# An antibody Fv on the helical face of a Pseudomonas DUF3077 protein

The surface this Fv covers is a mostly helical face of a DUF3077 domain-containing protein from Pseudomonas, where charged side chains alternate with tyrosines and aliphatic patches. All structures and binding outcomes described here are computed, and none has been measured.

Target: MLQRTIPDPPATLYTINQSVTQEEALNYASDLLRCIITTAYESGDNAEGTSRDLVFAVLHMAELAKAMVDRSLDCIVQPA

Starting Fv: VH: QVQLQESGAELVRPGASVKLSCKASGYDITYYAANWVKQRPGQGLEWIGNITPQIDLVNYNQKFKDKATLTVDKSSNTAYIQLSSPTSEDSAVYYCTRMVPRRSYWGQGTTLTVSA VL: DIQLTQSPALMSASPGEKVTMTCSASSSVREIYWYQQKPRSSPKPWIYLTSNLASGVPARFSGSGSGTSYSLTISSMEAEDAATYYCQQDDLFPVTFGGGTKLELK

In silico complex, binder last:
């Protein structure tokens, strides 16, 4: 189950290093989206009514975003 | 080239905490989740969990949440797994890996033997 | 958790035979990954995103499937193909692997 804390505003989360490559940025976004999807699935699975509907909506939006990020990664990663 | 170099084989007594390392080279570990996989002799693969370094978000397989602690030292480009209160059931090869959907990279594995 | 069931657990094939092994998921997944492992070696990425061969993998290997049913096929068995093959999913955490199919040379 997801445990949420209210984080201090971490400089690292919102500070993007200018030397970050496109691959690095997209991979990190993809990993975060996987975490969001799993968290939303667990929260939605334990919820009912409107709350359940809203959380699964977040999950579906995250899945779409991840699909686009992963497509972008595939475009820049050369096949073997 | 991307490489994951794991620490050497360990022989520990039951209950003696152990920390295994995985040094990444050829890429910045900050931007890639680090995963750990356990394989007991003659058995299959079990995902222990991963860590997303910048926010230290750890996803544990529920089976291992009271056994394993995952950390990353960004300055040394190294991921760690600490195993608490080892028993003979923890004797296994431990792999670190940078996983799919792209090409995954696997360390060579660290053999942990917990004396009987 | 999404459970992956591989069949058969153990199989043998003579050189030149076609080999097919399966990976069944307990719920629908988007993609399956395959690994080859030989004794005393780490798993080697073999097939990614269901059907793409990893670098260095011979063209006699192929992967296919969708939903809950996936397979790995060797069009013509070679001695070097004897190994254990694992499937893997990462649609939802925890990441899970199948129990493996051990392929032996007959």
């Amino acid at each position: 189950m997801l445990q949420r804390t209210i984080p201090d505003p971490p400089a690292t989360l919102y500070t993007i290093n200018q030397s970050v490559t496109q691959e690095e940025a997209l991979n990190y976004a993809s990993d975060l989206l996987r975490c969001i999807i799993t968290t939303a699935y667990e929260s939605g699975d334990n919820a009912e009514g409107t709350s359940r509907d809203l959380v699964f909506a977040v999950l579906h939006m995250a899945e779409l975003a991840k699909a686009m990020v992963d497509r972008s990664l595939d475009c820049i990663v050369q096949p073997a | 080239q991307v490489q994951l170099q794991e620490s050497g084989a360990e022989l520990v007594r039951p209950g003696a905490s152990v920390k295994l390392s995985c040094k990444a080279s050829g890429y910045d570990i900050t931007y890639y989740a680090a995963n750990w996989v356990k394989q007991r002799p003659g058995q299959g693969l079990e995902w222990i969990g991963n860590i997303t370094p910048q926010i230290d978000l750890v996803n544990y397989n529920q089976k291992f949440k009271d056994k394993a602690t995952l950390t990353v030292d960004k300055s040394s480009n190294t991921a760690y797994i600490q195993l608490s209160s080892p028993t003979s059931e923890d004797s296994a090869v431990y792999y670190c890996t940078r996983m799919v959907p792209r090409r995954s990279y696997w360390g060579q594995g660290t053999t942990l033997t917990v004396s009987a | 958790d999404i459970q992956l069931t591989q069949s058969p657990a153990l199989m043998s094939a003579s050189p030149g035979e076609k080999v097919t092994m399966t990976c069944s998921a307990s719920s629908s997944v988007r993609e399956i990954y395959w690994y080859q492992q030989k004794p005393r070696s780490s798993p080697k990425p073999w097939i990614y995103l269901t059907s793409n061969l990893a670098s260095g993998v011979p063209a006699r290997f192929s992967g296919s499937g969708s939903g809950t049913s996936y397979s790995l096929t060797i069009s013509s068995m070679e001695a070097e193909d004897a190994a254990t093959y694992y499937c893997q999913q990462d649609d939802l955490f925890p990441v899970t692997f199948g129990g493996g199919t051990k392929l032996e040379l007959k």

Numbering runs sequentially along each chain, without an antibody scheme. Binder residues carry a VH or VL label, and unlabelled residues belong to the target.

At the start, CDR-H1 lies along the stretch from Val20 to Asp31, CDR-H2 covers Tyr28, Leu32 and Cys35, and CDR-L3 continues from Arg34 to Tyr41. Each candidate is built on the best design so far and compared with it.

## The heavy-chain loops around Tyr28 and Asp31

The first candidate takes VH Ile55 to Thr and VH Val100 to Lys, and its predicted effect on binding is favorable. The threonine gives up the isoleucine's packing against Leu13 and Leu32, only grazing Tyr28 and Leu32. In CDR-H3, where the valine had no lasting contact, the lysine hydrogen-bonds to Asn27 and forms a salt bridge with Asp31. That charge pair is the likelier source of the gain, though the replacements are not separated. Both are carried forward.

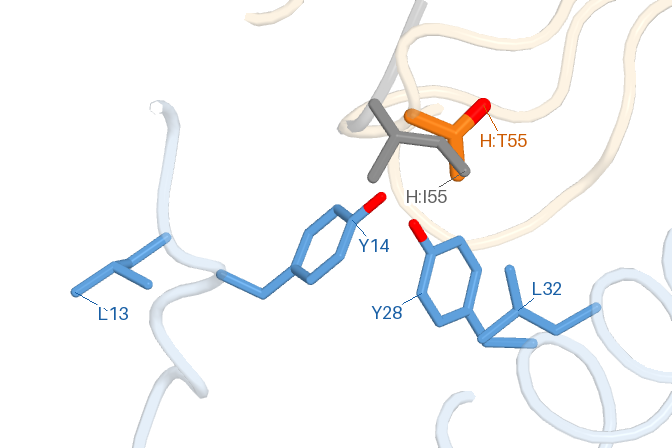
VH Ile55 to Thr near Leu13, Tyr28 and Leu32, with the old side chain gray, the new one orange and target residues blue. Here and below, any dashes link polar atoms that lie close in one sampled model; the text counts only contacts that most of the models share.

Changing VH Tyr31 to Ile and VL Phe93 to Tyr makes predicted binding much weaker. The candidate has no reliable placement, so only the old contacts can be read. VH Tyr31 spreads over Val20, Glu24 and Tyr28 while its backbone bonds to Asn27, and VL Phe93 rests against Arg34 and Thr38. A short, branched isoleucine probably cannot cover what the ring does.

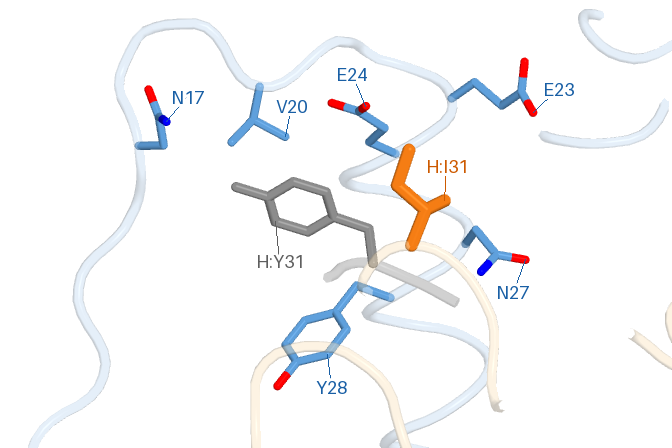
VH Tyr31 to Ile, overlaid on the earlier pose, beside Val20, Glu24, Asn27 and Tyr28.

Under VH Thr55 to Met and VH Arg102 to Lys, the modelled affinity moves downward. Methionine touches Tyr28 and Leu32 as lightly as threonine does. The lysine stays against Asp74 but exchanges the arginine's salt bridge for a hydrogen bond to that residue's backbone. VH Pro53 also loses its backbone hydrogen bond to Tyr28, and new packing by VH Gln54 and VH Lys100 apparently does not compensate.

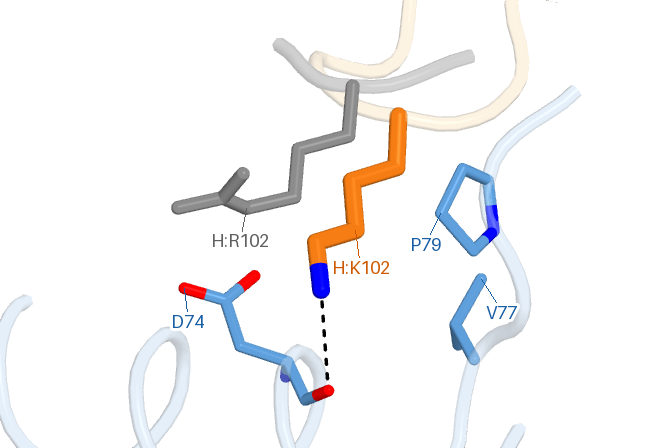
VH Arg102 to Lys beside Asp74, Val77 and Pro79.

The pairing of VH Tyr32 to Glu with VL Leu92 to Met is predicted to be very unfavorable for binding, and no dependable complex emerges. VH Tyr32 normally hydrogen-bonds to Glu23 and lies against Glu24 and Asn27, while VL Leu92 meets Tyr41. Glutamate would remove the ring and bring negative charge to an acidic patch, a plausible cause of the drop.

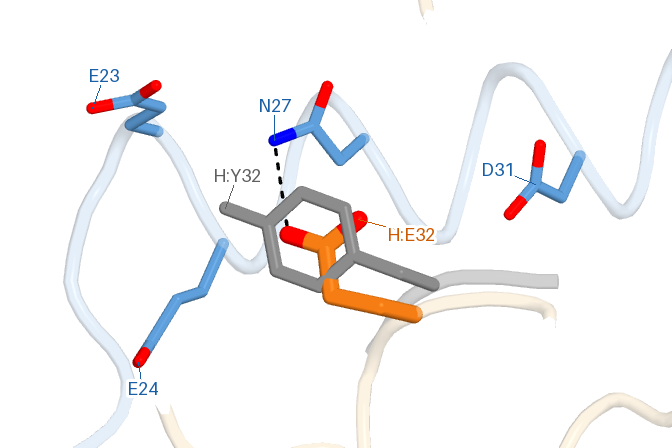
VH Tyr32 to Glu among Glu23, Glu24, Asn27 and Asp31.

What VH Ala33 to Pro and VH Thr55 to Ile do to computed binding is weaken it sharply, leaving the pose uncertain. The isoleucine replaces a lightly engaged threonine and was already accommodated in the starting design, so I suspect the proline. VH Ala33 makes a backbone hydrogen bond to Asp31, and proline has no amide hydrogen to donate and constrains the loop.

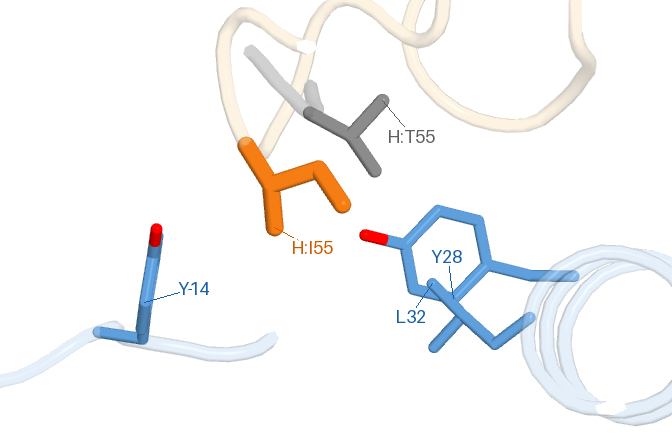
VH Thr55 to Ile near Tyr14, Tyr28 and Leu32.

For VH Tyr31 to Gln with VL Ser55 to Arg, the predicted effect is strongly unfavorable, again without a trustworthy pose. VL Ser55, in CDR-L2, sits against the terminal Ala80 and shares a main-chain hydrogen bond with it, so arginine might crowd that spot. Still, both aliphatic and polar replacements of VH Tyr31 now accompany large losses, suggesting that its broad ring matters.

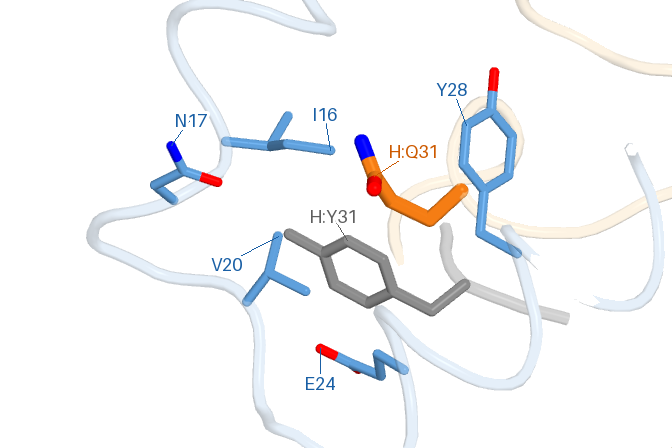
VH Tyr31 to Gln beside Val20, Glu24 and Tyr28.

## CDR-L3 at Tyr41 and its heavy-chain counterparts

Taking VL Asp91 to Ile and VL Leu92 to Trp makes modelled binding weaker. The isoleucine only skims Arg34, as the aspartate did, but cannot complement its charge. The tryptophan abandons the leucine's contact with Tyr41 and brushes Ile37 and Glu63 instead, so the extra bulk seems to find no useful seat.

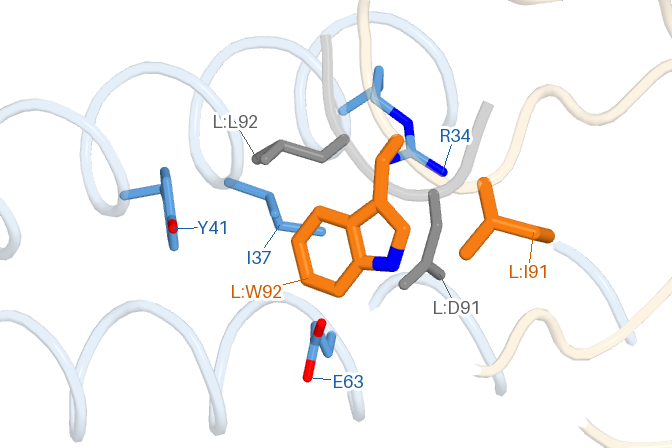
VL Leu92 to Trp and VL Asp91 to Ile, with Arg34, Ile37, Tyr41 and Glu63.

With VH Gln54 to Phe and VL Leu92 to Arg, the expected affinity falls. Phenylalanine turns a glancing contact with Tyr28 into real packing. The arginine, however, makes only faint contact with Tyr41 and brings its positive charge near Arg34. Losing the leucine's nonpolar fit may outweigh whatever the new ring offers.

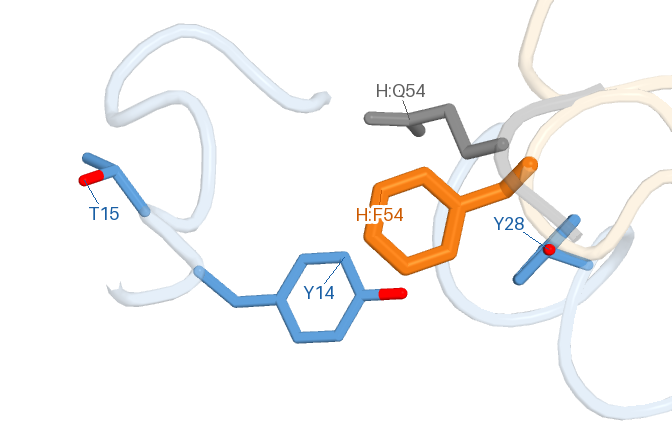
VH Gln54 to Phe near Tyr14, Thr15 and Tyr28.

Combining VH Tyr32 to Lys and VL Leu92 to Val is highly unfavorable for predicted binding, and the Fv cannot be placed with confidence. Lysine might seem suited to Glu23 and Glu24, yet this candidate fares badly just as the glutamate one does. Charge alone therefore seems a poorer explanation than loss of the tyrosine's ring and hydroxyl. The shorter valine may also fall short of Tyr41.

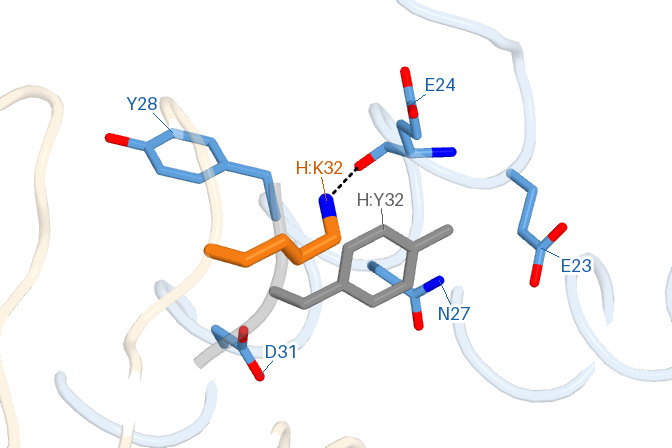
VH Tyr32 to Lys among Glu23, Glu24, Asn27 and Asp31.

Together, VH Lys100 to Phe and VL Leu92 to Lys greatly weaken computed binding and yield no credible pose. Phenylalanine can reproduce neither the salt bridge to Asp31 nor the hydrogen bond to Asn27, and the new lysine puts a charge where leucine meets Tyr41. Either mismatch could contribute.

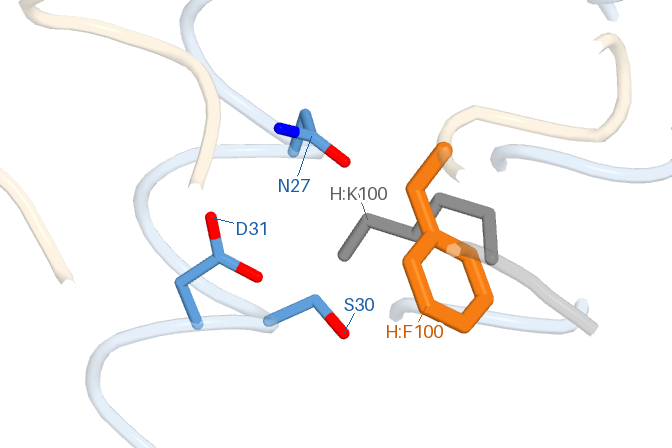
VH Lys100 to Phe beside Asn27, Ser30 and Asp31.

The candidate with VH Gln54 to Trp and VH Lys100 to Thr has an unfavorable predicted effect on binding. The pose shifts, with the tryptophan settling against Tyr14, Ile16 and Tyr28, while the threonine hardly reaches Asn27 and loses Asp31. VH Thr55 and VL Asp91 gain hydrogen bonds, but VH Tyr31 and VH Pro53 release Tyr28, and VL Asp90 loses its salt bridge to Arg34. Added aromatic surface seems a poor exchange for these contacts.

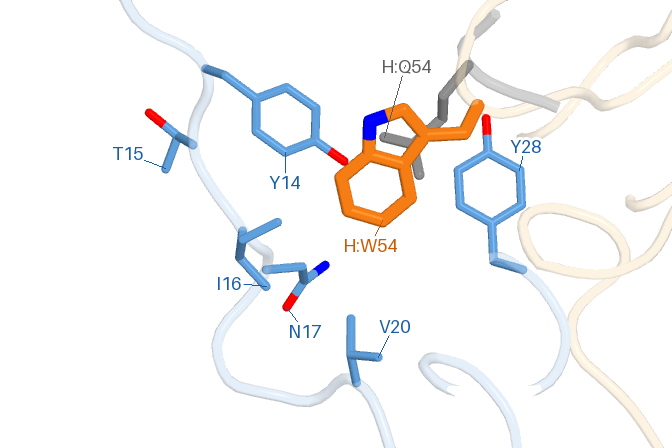
VH Gln54 to Trp with Tyr14, Ile16 and Tyr28.

## CDR-H3 and the target's C-terminal region

Changing VH Arg103 to His and VL Arg30 to Val makes predicted binding weaker. The arginine in CDR-H3 reaches Ala80, whereas histidine just brushes Gln78. In CDR-L1, valine gives up a salt bridge to Glu63 and finds nothing in its place. VH Thr52 and VH Pro53 also lose Tyr28, though VH Gln54 moves against it. The lost charge pair is one reasonable explanation.

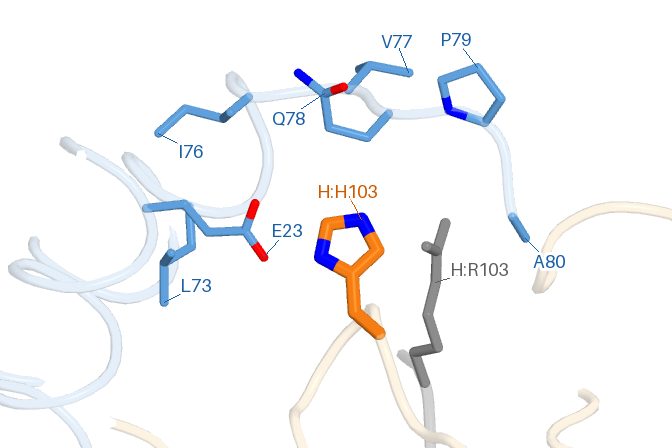
VH Arg103 to His near Gln78, Pro79 and Ala80.

Under VH Pro101 to Arg and VH Arg103 to Phe, the computed affinity moves upward. The proline had no stable partner, but arginine forms salt bridges with Asp70 and Asp74. Phenylalanine leaves Ala80 to nestle against Glu23, Leu73 and Gln78. As the pose shifts, VH Arg98 pairs with Glu23, and VH Arg102 trades its Asp74 salt bridge for a hydrogen bond to the Ile76 backbone. VH Thr52 and VH Pro53 lose Tyr28 here too, so those contacts appear expendable. Better charge matching and packing may both help, and both replacements are kept.

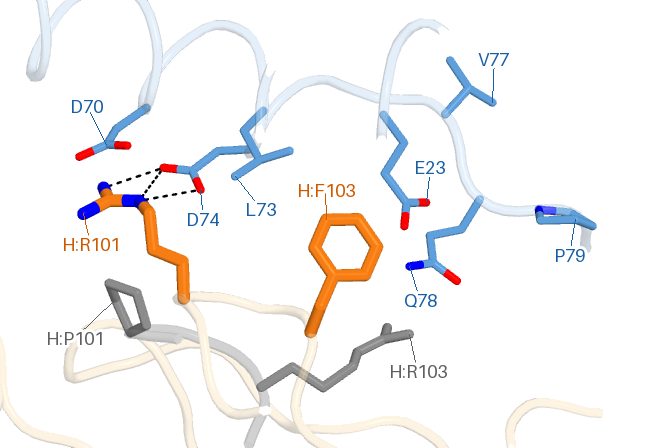
VH Pro101 to Arg and VH Arg103 to Phe, with Glu23, Asp70, Leu73, Asp74 and Gln78.

## The patches around Cys35 and Asp74

The pair VH Asn59 to Leu and VL Leu49 to Phe is favorable for modelled binding. Where asparagine only grazed Cys35 and Thr38, leucine fits against both and against Arg34, probably suiting their nonpolar portions. In CDR-L2, phenylalanine firms up a marginal contact with Asp74. VH Ala33 closes on Asp31, and VH Thr52 and VH Pro53 regain Tyr28. Both replacements join the best design so far.

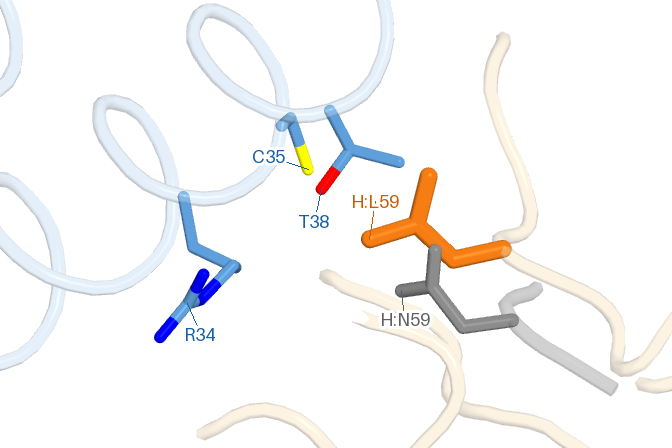
VH Asn59 to Leu beside Arg34, Cys35 and Thr38.

Taking VL Phe49 to Leu and VL Phe93 to Tyr leaves predicted binding about as it is, and neither is adopted. Leucine loosens the contact with Asp74, while VH Arg101 packs more closely there, and tyrosine leans on Arg34 as phenylalanine does. Unless the effects cancel, this points to VH Leu59 for the preceding gain, and to VH Tyr31 to Ile for the earlier loss in which VL Tyr93 took part.

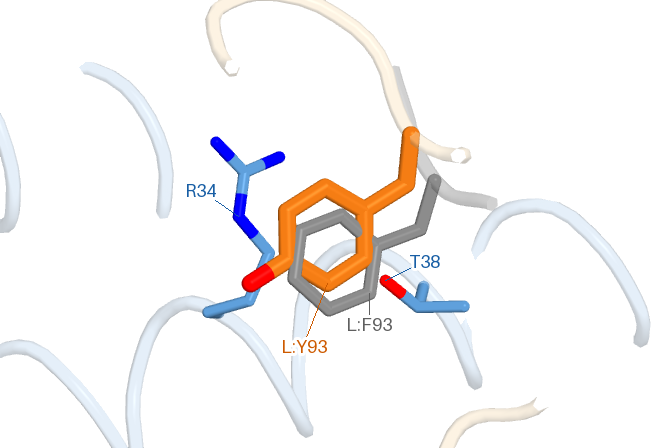
VL Phe93 to Tyr beside Arg34 and Thr38.

For VH Gln54 to Val with VH Leu59 to Tyr, the predicted effect is unfavorable. Valine sits closer against Tyr28 than glutamine does. Tyrosine keeps Cys35 and Thr38 and hydrogen-bonds to Thr39 and the Cys35 backbone, but loses Arg34. Meanwhile VH Ala33 loosens from Asp31, and VH Thr52 and VH Pro53 leave Tyr28. The larger ring may displace its neighbors, although these contacts do not settle the cause.

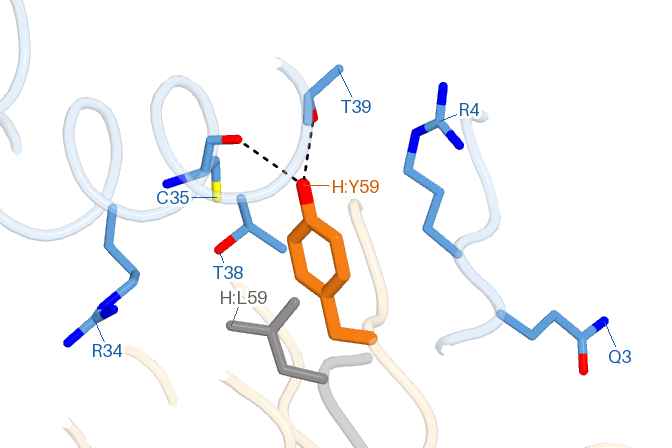
VH Leu59 to Tyr with Arg34, Cys35, Thr38 and Thr39.

## The whole interface

The best design overall carries VH Thr55, Leu59, Lys100, Arg101 and Phe103, together with VL Phe49. Its interface is modelled with confidence, and it is predicted to bind far better than the starting Fv.

Final Fv: VH: QVQLQESGAELVRPGASVKLSCKASGYDITYYAANWVKQRPGQGLEWIGNITPQTDLVLYNQKFKDKATLTVDKSSNTAYIQLSSPTSEDSAVYYCTRMKRRFSYWGQGTTLTVSA VL: DIQLTQSPALMSASPGEKVTMTCSASSSVREIYWYQQKPRSSPKPWIYFTSNLASGVPARFSGSGSGTSYSLTISSMEAEDAATYYCQQDDLFPVTFGGGTKLELK

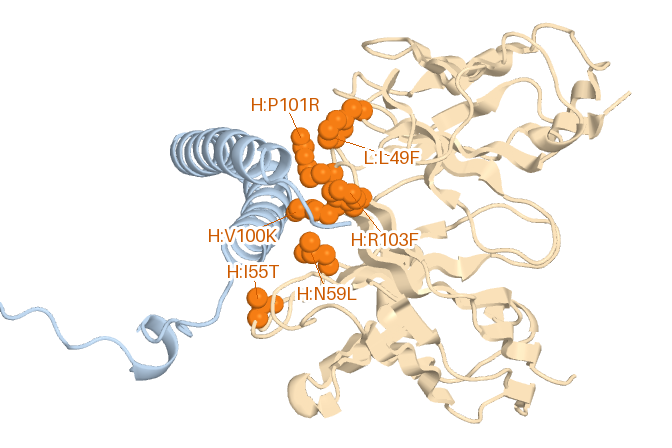
The final complex, with the target pale blue, the binder pale orange and the side chains that differ from the start as orange spheres.

The predictions favor a positively charged CDR-H3 facing the target's acidic residues, with VH Arg98 at Glu23, VH Lys100 at Asp31, and VH Arg101 at Asp70 and Asp74. Beside them, VH Arg102 bonds to the target backbone and VH Phe103 rests on Gln78. In CDR-H1 they favor tyrosines at VH 31 and 32, covering the stretch from Val20 to Tyr28, and a small residue at VH 33 whose backbone can bond to Asp31. Farther along the helix, leucine suits both VH 59, over Cys35 and Thr38, and VL 92, at Tyr41, while VL 93 appears to accept phenylalanine or tyrosine against Arg34.

Because the replacements come in pairs, the cautions are inferences. The predictions argue against removing either CDR-H1 tyrosine, putting proline at VH 33, neutralizing VH Lys100, or placing bulk or charge at VL 92. Nor do they reward extra contact for its own sake: hydrophobic replacements at VH 54 all add packing against Tyr28, yet every candidate carrying one is predicted to bind more weakly.